The binder covers a mixed surface on a DUF3892 domain-containing protein from Rhodobacterales: strands rich in serine and basic residues, a loop bearing two phenylalanines, and a neighbouring patch where tryptophan and leucine side chains meet a helix.

Target sequence: MAAPAQVTWVKTDPSGAEILKLGGTRRSFFSKSSWELSAREAIALVEQDEWRFYVEVDEKKGWLEVLEQPDGTRKFSNQGPIQILT

Starting antibody Fv, heavy and light chains: VH: EVQLVESGGGLVQPGGSLRLSCAASGFTDDDDFTHWVRQAPGKGLEWVASIDPDDGETSYADSVKGRFTISADTSKNTAYLQMNSLRAEDTAVYYCARYVATVEKDDDRPTLKDEDYWGQGTLVTVSS VL: DIQMTQSPSSLSASVGDRVTITCRASQSDYGERAWYQQKPGKAPKLLIYSIFNLTSGVPSRFSGSRSGTDFTLTISSLQPEDFATYYCQQGDEESGTFGQGTKVEIK

The two are predicted to dock like this:
């Protein structure tokens, strides 16, 4: 099971359609740390089952999803829970 | 030079109390979680309690809830385990531990690095 | 607290053998998984965190994996210095439960 990381901010392209960077905190039973990753780096962690990313609303976790685009590339969905940061 | 040192162990009668200390030195930050883990003679590891010193959030194993209290003093980079109503089954070596997590980017690949630090343990014997 | 069932409880193996130790959590909720080595008279040492990641200085013959609700520590070619007791741990929001341990003895 991948380690959860709370996303507290994102940076998008000028149109707001694509998440380019994200950052936040990683808190587990063991430890906490601050982090900042490009979307490509963060997606790699998700695909390797090393990390999972979420936003927190009213003490509930909303998980980010990675989508495969028609050209085979990957991006984070800009729909659902992540919208509280955009 | 990073070091954790437990102290405060000893012999105590059932129903008695002890306070353990976990003094940290050489750590970059004073806000790391402290964990207490115990090991009875000849037995396995048992997690006891944990604290985040920044917000004071604590967690306890069911076996010690209501009897043990973990606390932290960030100005001294020290955590404490107050043990009350001690029982024979609390006899163990008590370790404190911390984990330091960083994100490193080697060759364009981000990796999470966790390092653990443990003290040498302090013995608590609960016996009549 | 979550129950952690670790197997086997002990094993004997020869130098060069492949050794596999399995840990199953009673629940498959979110949580971190770790593996530890402990030698007699010493504090435990983290080998693997987040299921797959080796701690600095841990030899590459150690690896972690997951299959469904089970997670596994493998030593691909057992060495004399690997004689120790191994523990799994699950850390969730409320607890950090250890497995019962596996003692590895070298024939």
């Amino acid at each position: 099971m991948a380690a959860p990381a709370q996303v507290t901010w994102v940076k998008t392209d000028p149109s707001g359609a694509e998440i380019l960077k994200l950052g936040g905190t990683r808190r587990s039973f063991f430890s906490k740390s601050s982090w900042e990753l490009s979307a490509r780096e963060a997606i790699a962690l998700v695909e390797q089952d090393e990390w999972r990313f979420y936003v927190e609303v009213d003490e509930k976790k909303g998980w980010l999803e990675v989508l495969e685009q028609p050209d085979g590339t990957r991006k984070f969905s800009n729909q659902g829970p992540i919208q509280i940061l955009t | 030079e990073v070091q954790l040192v437990e102290s405060g162990g000893g012999l105590v009668q059932p129903g008695g109390s002890l306070r353990l200390s976990c003094a940290a030195s050489g750590f970059t930050d004073d806000d790391d979680f402290t964990h207490w883990v115990r090991q009875a003679p000849g037995k396995g590891l048992e997690w006891v309690a944990s604290i985040d010193p920044d917000d004071g959030e604590t967690s306890y194993a069911d076996s010690v809830k209501g009897r043990f209290t973990i606390s932290a003093d960030t100005s001294k980079n020290t955590a404490y385990l107050q043990m009350n109503s001690l029982r024979a089954e609390d006899t163990a070596v008590y370790y404190c531990a911390r984990y330091v997590a960083t994100v490193e980017k080697d060759d364009d690949r981000p990796t999470l690095k966790d390092e653990d630090y443990w003290g040498q343990g302090t013995l608590v014997t609960v016996s009549s | 607290d979550i129950q952690m069932t670790q197997s086997p409880s002990s094993l004997s193996a020869s130098v060069g053998d492949r050794v596999t130790i399995t840990c199953r959590a009673s629940q498959s909720d979110y949580g971190e998984r770790a593996w530890y080595q402990q030698k007699p008279g010493k504090a435990p040492k983290l080998l693997i965190y987040s299921i797959f990641n080796l701690t600095s200085g841990v030899p590459s013959r150690f690896s972690g994996s997951r299959s469904g609700t089970d997670f596994t520590l493998t030593i691909s070619s057992l060495q004399p210095e690997d004689f120790a007791t191994y523990y799994c741990q699950q850390g969730d929001e409320e607890s950090g439960t250890f497995g019962q341990g596996t003692k590895v003895e070298i024939k």

All structures and binding effects described here are computed, and none has been measured. Numbering is sequential along each chain rather than following an antibody scheme. Each trial modifies the parent sequence, meaning the best design so far, and its substitutions are carried forward only where stated.

Trial 1. Is heavy-chain D54Y/D114N with light-chain G31R a gain-of-binding variant? Heavy-chain Asp54 forms a salt bridge with target Lys32, while heavy-chain Asp114 and light-chain Gly31 graze target Ser31 and Met1, respectively.

Result: No, it is predicted to lose binding. The model finds no reliable placement for the variant. Losing the charge pair may contribute, but the three effects cannot be separated.

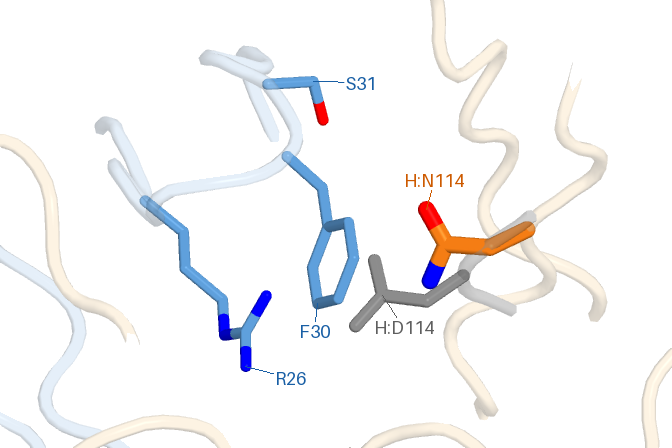
Heavy-chain D114N near target Arg26, Phe30 and Ser31, with the old side chain gray, the new one orange and the target's residues blue. The close-ups each come from a single predicted structure, whose polar contacts are dashed; some don't hold up in repeat predictions, and the text doesn't count them.

Trial 2. What happens to binding with heavy-chain F33D/H35F and light-chain D92Y? Heavy-chain Phe33 rests against target Arg27 and Phe29 through Lys32. Heavy-chain His35 contacts both loop phenylalanines and hydrogen-bonds to the backbone of target Phe30. Light-chain Asp92 brushes target Phe29.

Result: Predicted binding deteriorates. The new contacts are uncertain, but phenylalanine cannot supply histidine's hydrogen bond, and aspartate probably suits the aromatic loop poorly.

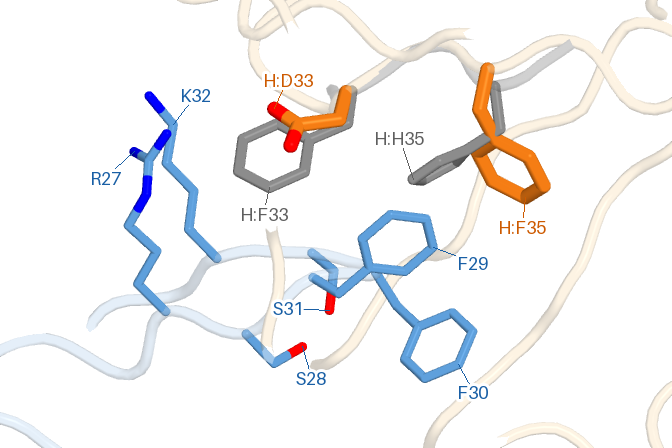
Heavy-chain F33D/H35F overlaid on the parent's pose, beside target Arg27 through Lys32.

Trial 3. Does heavy-chain H35I with light-chain A34M/Q89M/G96F compromise binding? Heavy-chain His35 and light-chain Gln89 both contact target Phe30, while light-chain Ala34 and Gly96 just reach target Phe30 and Phe29, respectively.

Result: Yes, modelled binding is compromised. No dependable complex emerges. Isoleucine removes the histidine's hydrogen bond, and the added light-chain bulk may crowd the target loop.

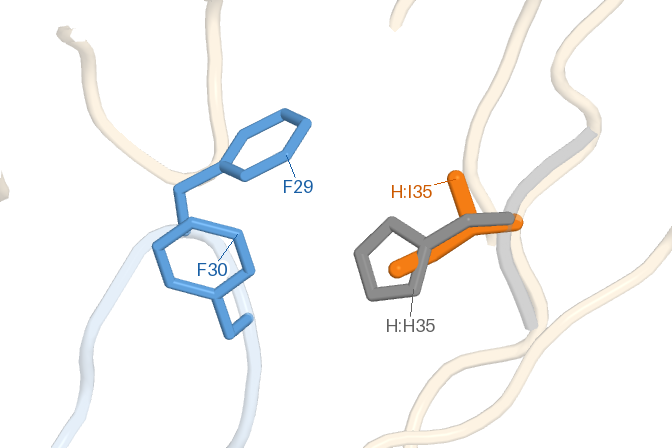
Heavy-chain H35I overlaid on the parent's pose, beside target Phe29 and Phe30.

Trial 4. Does light-chain G96A alone improve complementarity? The glycine makes only glancing contact with target Phe29.

Result: No, predicted binding worsens. One added methyl group leaves the binding arrangement uncertain. Either space beside target Phe29 is probably tight, or the binder's loop may need a backbone shape that favors glycine.

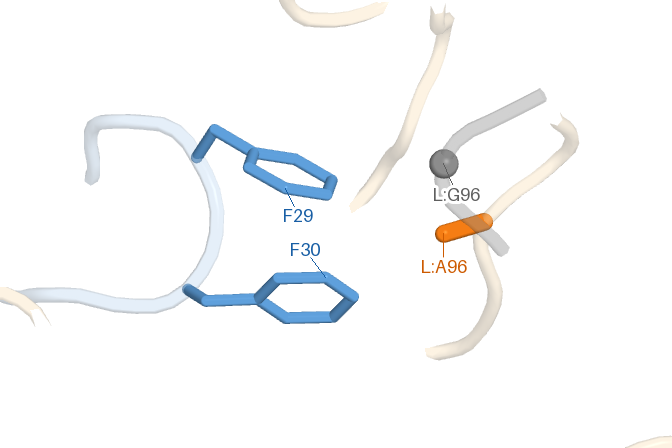
Light-chain G96A beside target Phe29 and Phe30.

Trial 5. How does heavy-chain F33D/E57W with light-chain F52N/D92V stack up against the parent sequence? Heavy-chain Phe33 covers the target loop, and heavy-chain Glu57 pairs with target Arg27. Light-chain Phe52 has no consistent partner, and light-chain Asp92 grazes target Phe29.

Result: Behind it in predicted binding. The variant cannot be placed reliably. Giving up both aromatic packing and a salt bridge is a plausible cause.

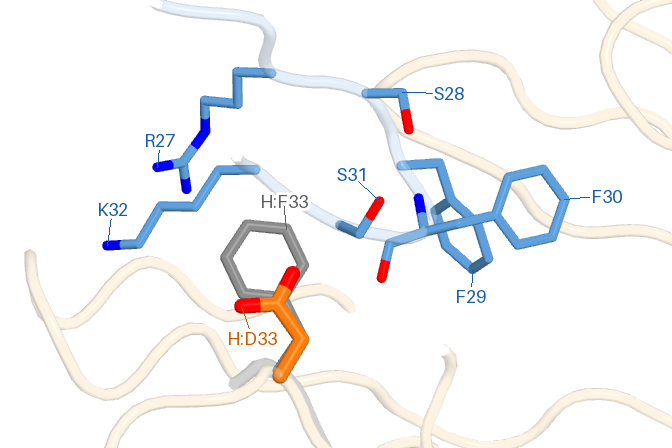
Heavy-chain F33D overlaid on the parent's pose, with target Arg27 through Lys32.

Trial 6. Is binding preserved with heavy-chain F33L and light-chain I51A/G91A? Heavy-chain Phe33 spans the target loop, light-chain Ile51 contacts target Met1, and light-chain Gly91 skims target Phe29 and Phe30.

Result: Yes, predicted binding is essentially preserved, and the parent sequence stays. Heavy-chain Leu33 keeps only target Arg27 and Lys32, and light-chain Ala51 loses its contact, but light-chain Ala91 sits against both loop phenylalanines. Gains and losses may cancel.

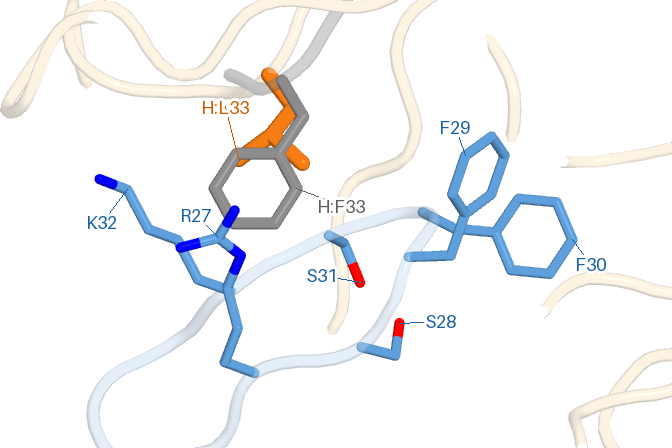
Heavy-chain F33L beside target Arg27 through Lys32.

Trial 7. Should heavy-chain V103Y be considered a gain-of-binding variant? The valine, in CDR-H3, lies against target Trp51.

Result: No, the computed effect is neutral, and the substitution is not kept. The tyrosine contacts target Leu37 instead, apparently trading one hydrophobic contact for another.

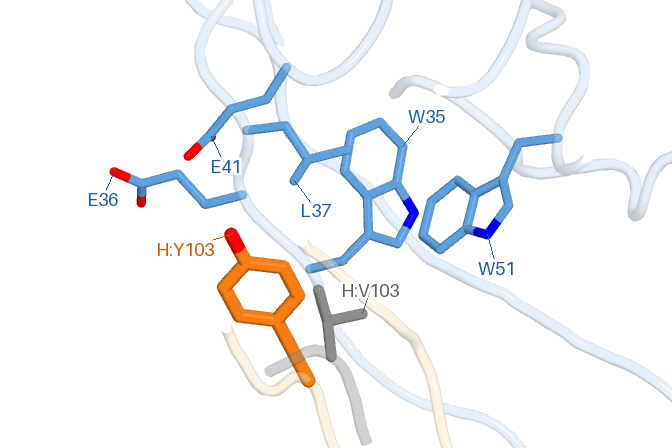
Heavy-chain V103Y with target Trp35, Leu37 and Trp51.

Trial 8. What happens when the binder carries heavy-chain F33L/Y99W/A101G/K105Y? Heavy-chain Phe33 and Tyr99 both contact target Phe30, and heavy-chain Ala101 brushes target Ser31 and Ser33. Heavy-chain Lys105 forms a salt bridge with target Glu41 and hydrogen-bonds to the backbone of target Glu36.

Result: Predicted binding improves, and this becomes the parent sequence. Heavy-chain Leu33 meets target Ser31, heavy-chain Trp99 holds target Phe30, and heavy-chain Tyr105 keeps the hydrogen bond without the salt bridge. Target Lys32 gains contacts with heavy-chain Asp31 and Asp52, while target Arg26 loses its salt bridge to light-chain Glu32. The new glycine may help CDR-H3 settle along the target strand, but no single substitution can take the credit.

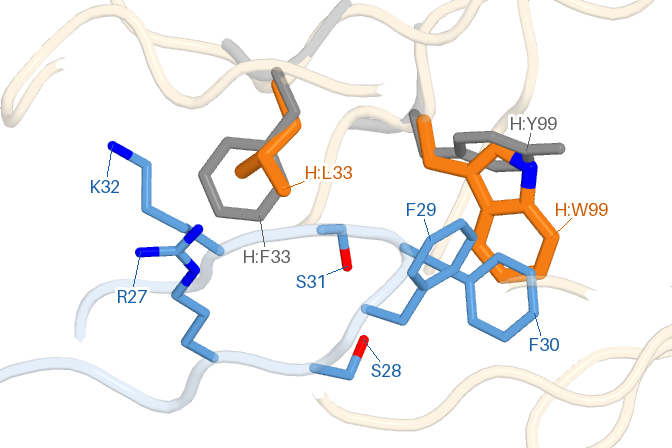
Heavy-chain F33L/Y99W near target Arg27 through Lys32, with the earlier binder overlaid on the new pose.

Trial 9. Does heavy-chain L33F/V103L with light-chain Q89Y compromise binding? Heavy-chain Leu33 contacts target Ser31, heavy-chain Val103 skims target Ser33 through Trp35, and light-chain Gln89 lies against target Phe30.

Result: Yes, severely, according to the prediction. No clear binding mode remains. Tyrosine may crowd target Phe30, though either heavy-chain substitution could also matter.

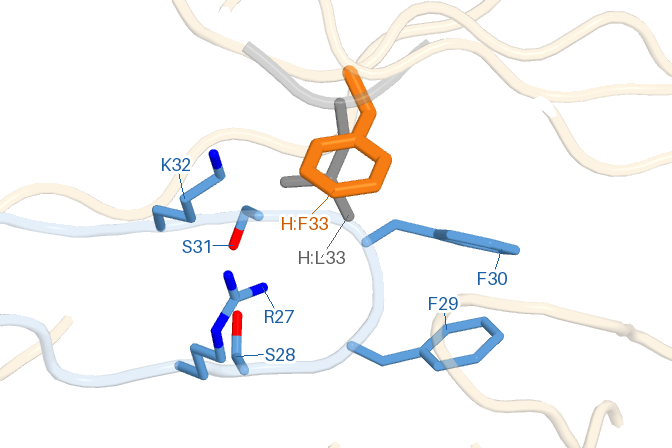
Heavy-chain L33F beside target Arg27 through Lys32.

Trial 10. Does heavy-chain D54Q with light-chain Y30L/G96V improve complementarity? Heavy-chain Asp54 pairs with target Lys32, light-chain Tyr30 has no stable contact, and light-chain Gly96 borders target Phe29.

Result: No, modelled binding worsens. The geometry is uncertain, but glutamine removes a complementary charge, and valine probably fits poorly where even alanine is unfavorable.

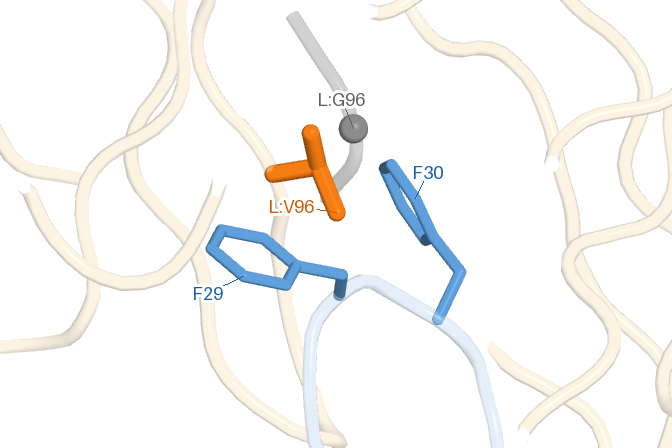
Light-chain G96V beside target Phe29 and Phe30.

Trial 11. How does heavy-chain L33D/H35K/P110H compare with the parent sequence? Heavy-chain Leu33 touches target Ser31, heavy-chain His35 holds the loop phenylalanines, and heavy-chain Pro110 rests on target Leu37, Leu45 and Trp51.

Result: Far behind it in predicted binding. The model settles on no reliable complex. New charges beside the aromatic loop and a polar ring on the hydrophobic patch could all be costly to bury.

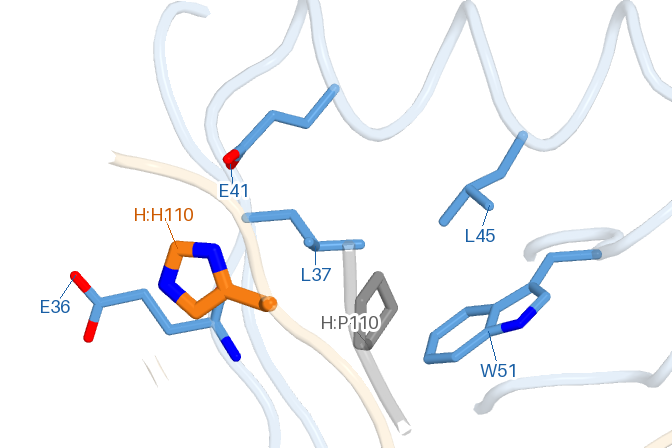
Heavy-chain P110H with target Leu37, Leu45 and Trp51.

Trial 12. Is binding preserved with heavy-chain W99Y/V103Y/D114L? Heavy-chain Trp99 contacts target Phe30, heavy-chain Val103 grazes target Ser33 through Trp35, and heavy-chain Asp114 hydrogen-bonds to target Ser31.

Result: Preserved and improved in the prediction, making this the parent sequence. Heavy-chain Tyr99 and Leu114 both contact target Phe30, heavy-chain Tyr103 lies along target Ser33 through Trp35 and Trp51, and the backbone of heavy-chain Gly101 hydrogen-bonds to target Ser33. Broader nonpolar packing probably helps. Since V103Y alone is neutral in trial 7, any benefit from it seems to depend on its neighbours.

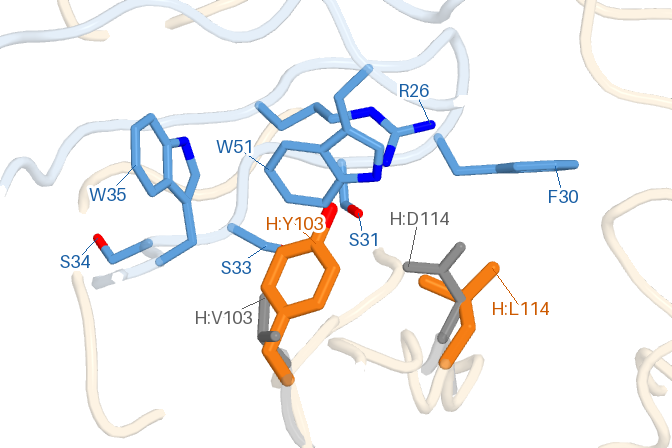
Heavy-chain V103Y/D114L with target Phe30, Ser31, Ser33 through Trp35, and Trp51.

Trial 13. Is heavy-chain D31V/Y103R with light-chain S95A/G96A a gain-of-binding variant? Heavy-chain Asp31 brushes target Lys32, heavy-chain Tyr103 contacts the target strand and Trp51, and both light-chain residues just reach target Phe29.

Result: No, a large loss is predicted. The new contacts cannot be assigned. G96A is already unfavorable alone, and replacing an aromatic ring with arginine may add to the cost.

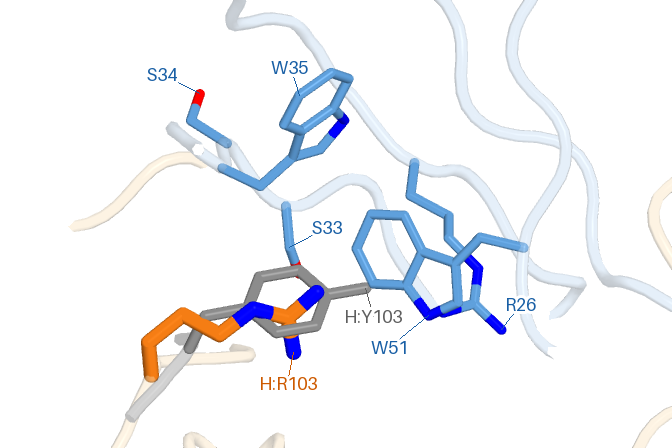
Heavy-chain Y103R overlaid on the parent's pose, near target Arg26, Trp35 and Trp51.

Trial 14. What happens to binding with light-chain D92N? The aspartate lightly touches target Phe29.

Result: Binding is expected to stay level, and the parent sequence is retained. Asparagine makes the same marginal contact, suggesting that charge matters little here.

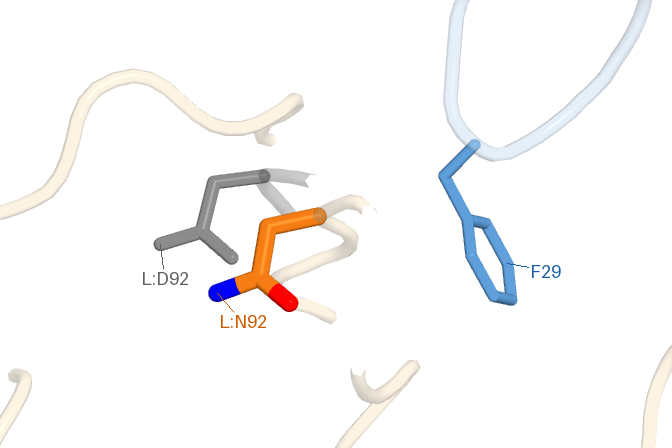
Light-chain D92N beside target Phe29.

Trial 15. Does heavy-chain D55S/Y105K/P110S with light-chain Y30I compromise binding? Heavy-chain Asp55 grazes target Arg27, heavy-chain Tyr105 contacts target Leu37 and the Glu36 backbone, and heavy-chain Pro110 covers the hydrophobic patch. Light-chain Tyr30 lacks a regular partner.

Result: Yes, predicted binding falls sharply. No trustworthy arrangement is found. Lysine and serine may cover the nonpolar surface around target Leu37 poorly, although neither is tested alone.

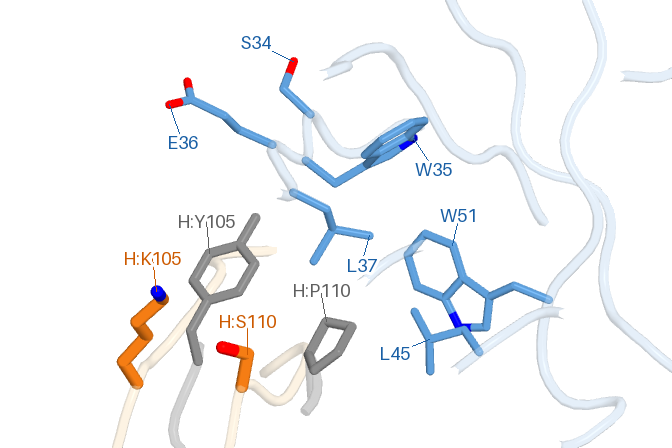
Heavy-chain Y105K/P110S overlaid on the parent's pose, near target Glu36, Leu37, Leu45 and Trp51.

Trial 16. Does heavy-chain P110A improve complementarity? The proline sits against target Leu37, Leu45 and Trp51.

Result: Yes, predicted binding improves greatly, and this becomes the parent sequence. Alanine keeps target Leu45 and Trp51. Heavy-chain Gly101 shifts its backbone hydrogen bond from target Ser33 to the backbone of target Ser34, and heavy-chain Tyr103 reaches target Arg26. A hydrogen bond to target Glu36 and a salt bridge to target Arg40 are lost. Removing proline's rigid ring may let CDR-H3 align with the strand while keeping a nonpolar group on the patch.

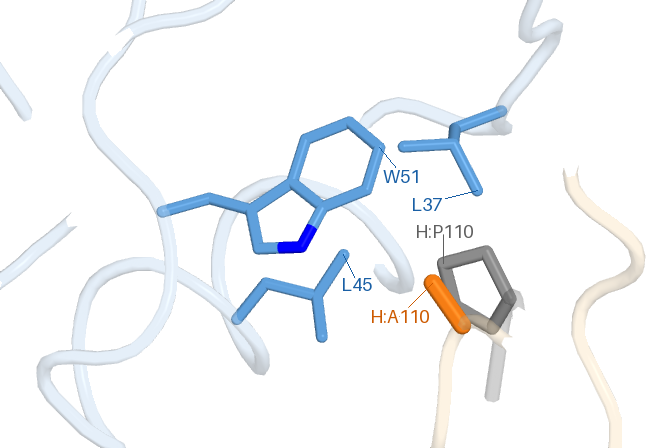
Heavy-chain P110A with target Leu37, Leu45 and Trp51.

Trial 17. How does heavy-chain D52S/D55Y/Y103H stack up against the parent sequence? Heavy-chain Asp52 forms salt bridges with target Arg27 and Lys32, and heavy-chain Asp55 brushes that arginine. Heavy-chain Tyr103 contacts target Arg26, Ser33, Trp35 and Trp51, and pairs backbones with target Ser34.

Result: Far behind it, by prediction. The variant has no dependable placement. Losing the salt bridges and shrinking the aromatic ring probably both contribute.

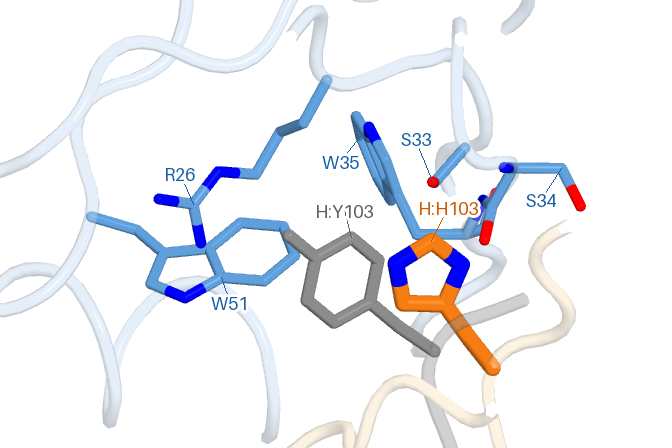
Heavy-chain Y103H overlaid on the parent's pose, near target Arg26, Ser33 through Trp35, and Trp51.

Trial 18. Is binding preserved with heavy-chain G101F? The glycine's backbone hydrogen-bonds to that of target Ser34.

Result: No, computed binding is greatly reduced. The new contacts are unresolved, but a bulky ring probably prevents the close approach that backbone pairing requires.

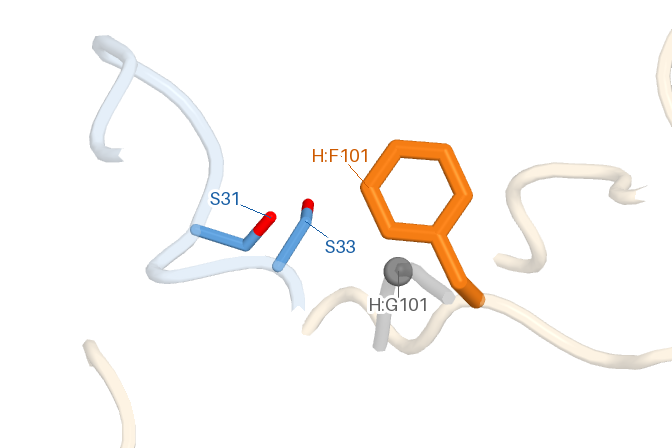
Heavy-chain G101F overlaid on the parent's pose, beside target Ser31 and Ser33.

The best design comes from trial 16 and is predicted to bind far better than the start. It carries heavy-chain F33L/A101G/V103Y/K105Y/P110A/D114L, with the light chain unchanged.

Final sequence: VH: EVQLVESGGGLVQPGGSLRLSCAASGFTDDDDLTHWVRQAPGKGLEWVASIDPDDGETSYADSVKGRFTISADTSKNTAYLQMNSLRAEDTAVYYCARYVGTYEYDDDRATLKLEDYWGQGTLVTVSS VL: DIQMTQSPSSLSASVGDRVTITCRASQSDYGERAWYQQKPGKAPKLLIYSIFNLTSGVPSRFSGSRSGTDFTLTISSLQPEDFATYYCQQGDEESGTFGQGTKVEIK

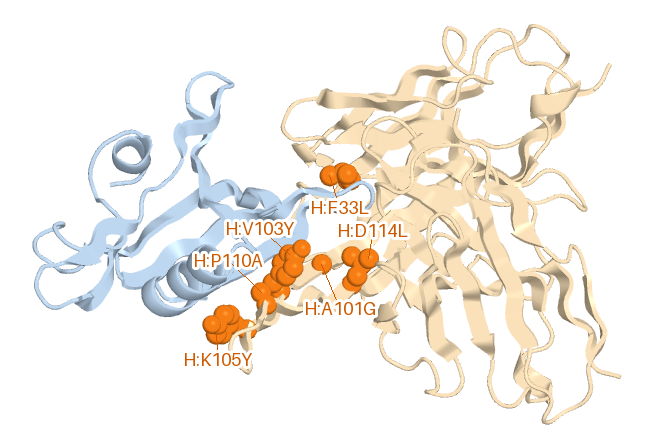
The final complex, with the target pale blue, the binder pale orange and side chains that differ from the start as orange spheres.

Around target Phe29 and Phe30, the predictions favor an aromatic and nonpolar pocket formed by heavy-chain His35, Trp47, Tyr99 and Leu114, with the histidine also bonding to the target backbone and light-chain position 96 left as glycine. Beside it, they favor acidic heavy-chain Asp52 and Asp54 facing the basic pair of target Arg27 and Lys32.

Along the strand, they favor heavy-chain Gly101 and Tyr103 pairing backbones with target Ser34. Aromatic heavy-chain Tyr103 and Tyr105, with small, nonpolar Ala110, cover the patch made by target Trp35, Leu37, Leu45 and Trp51.

The clearest things to avoid, each isolated by a single substitution, are a side chain at light-chain position 96, bulk at heavy-chain position 101 and proline at heavy-chain position 110. Evidence from combined substitutions is less certain, but argues against replacing heavy-chain His35, removing the acidic partners of target Lys32, or putting new charged or small polar side chains against either hydrophobic surface.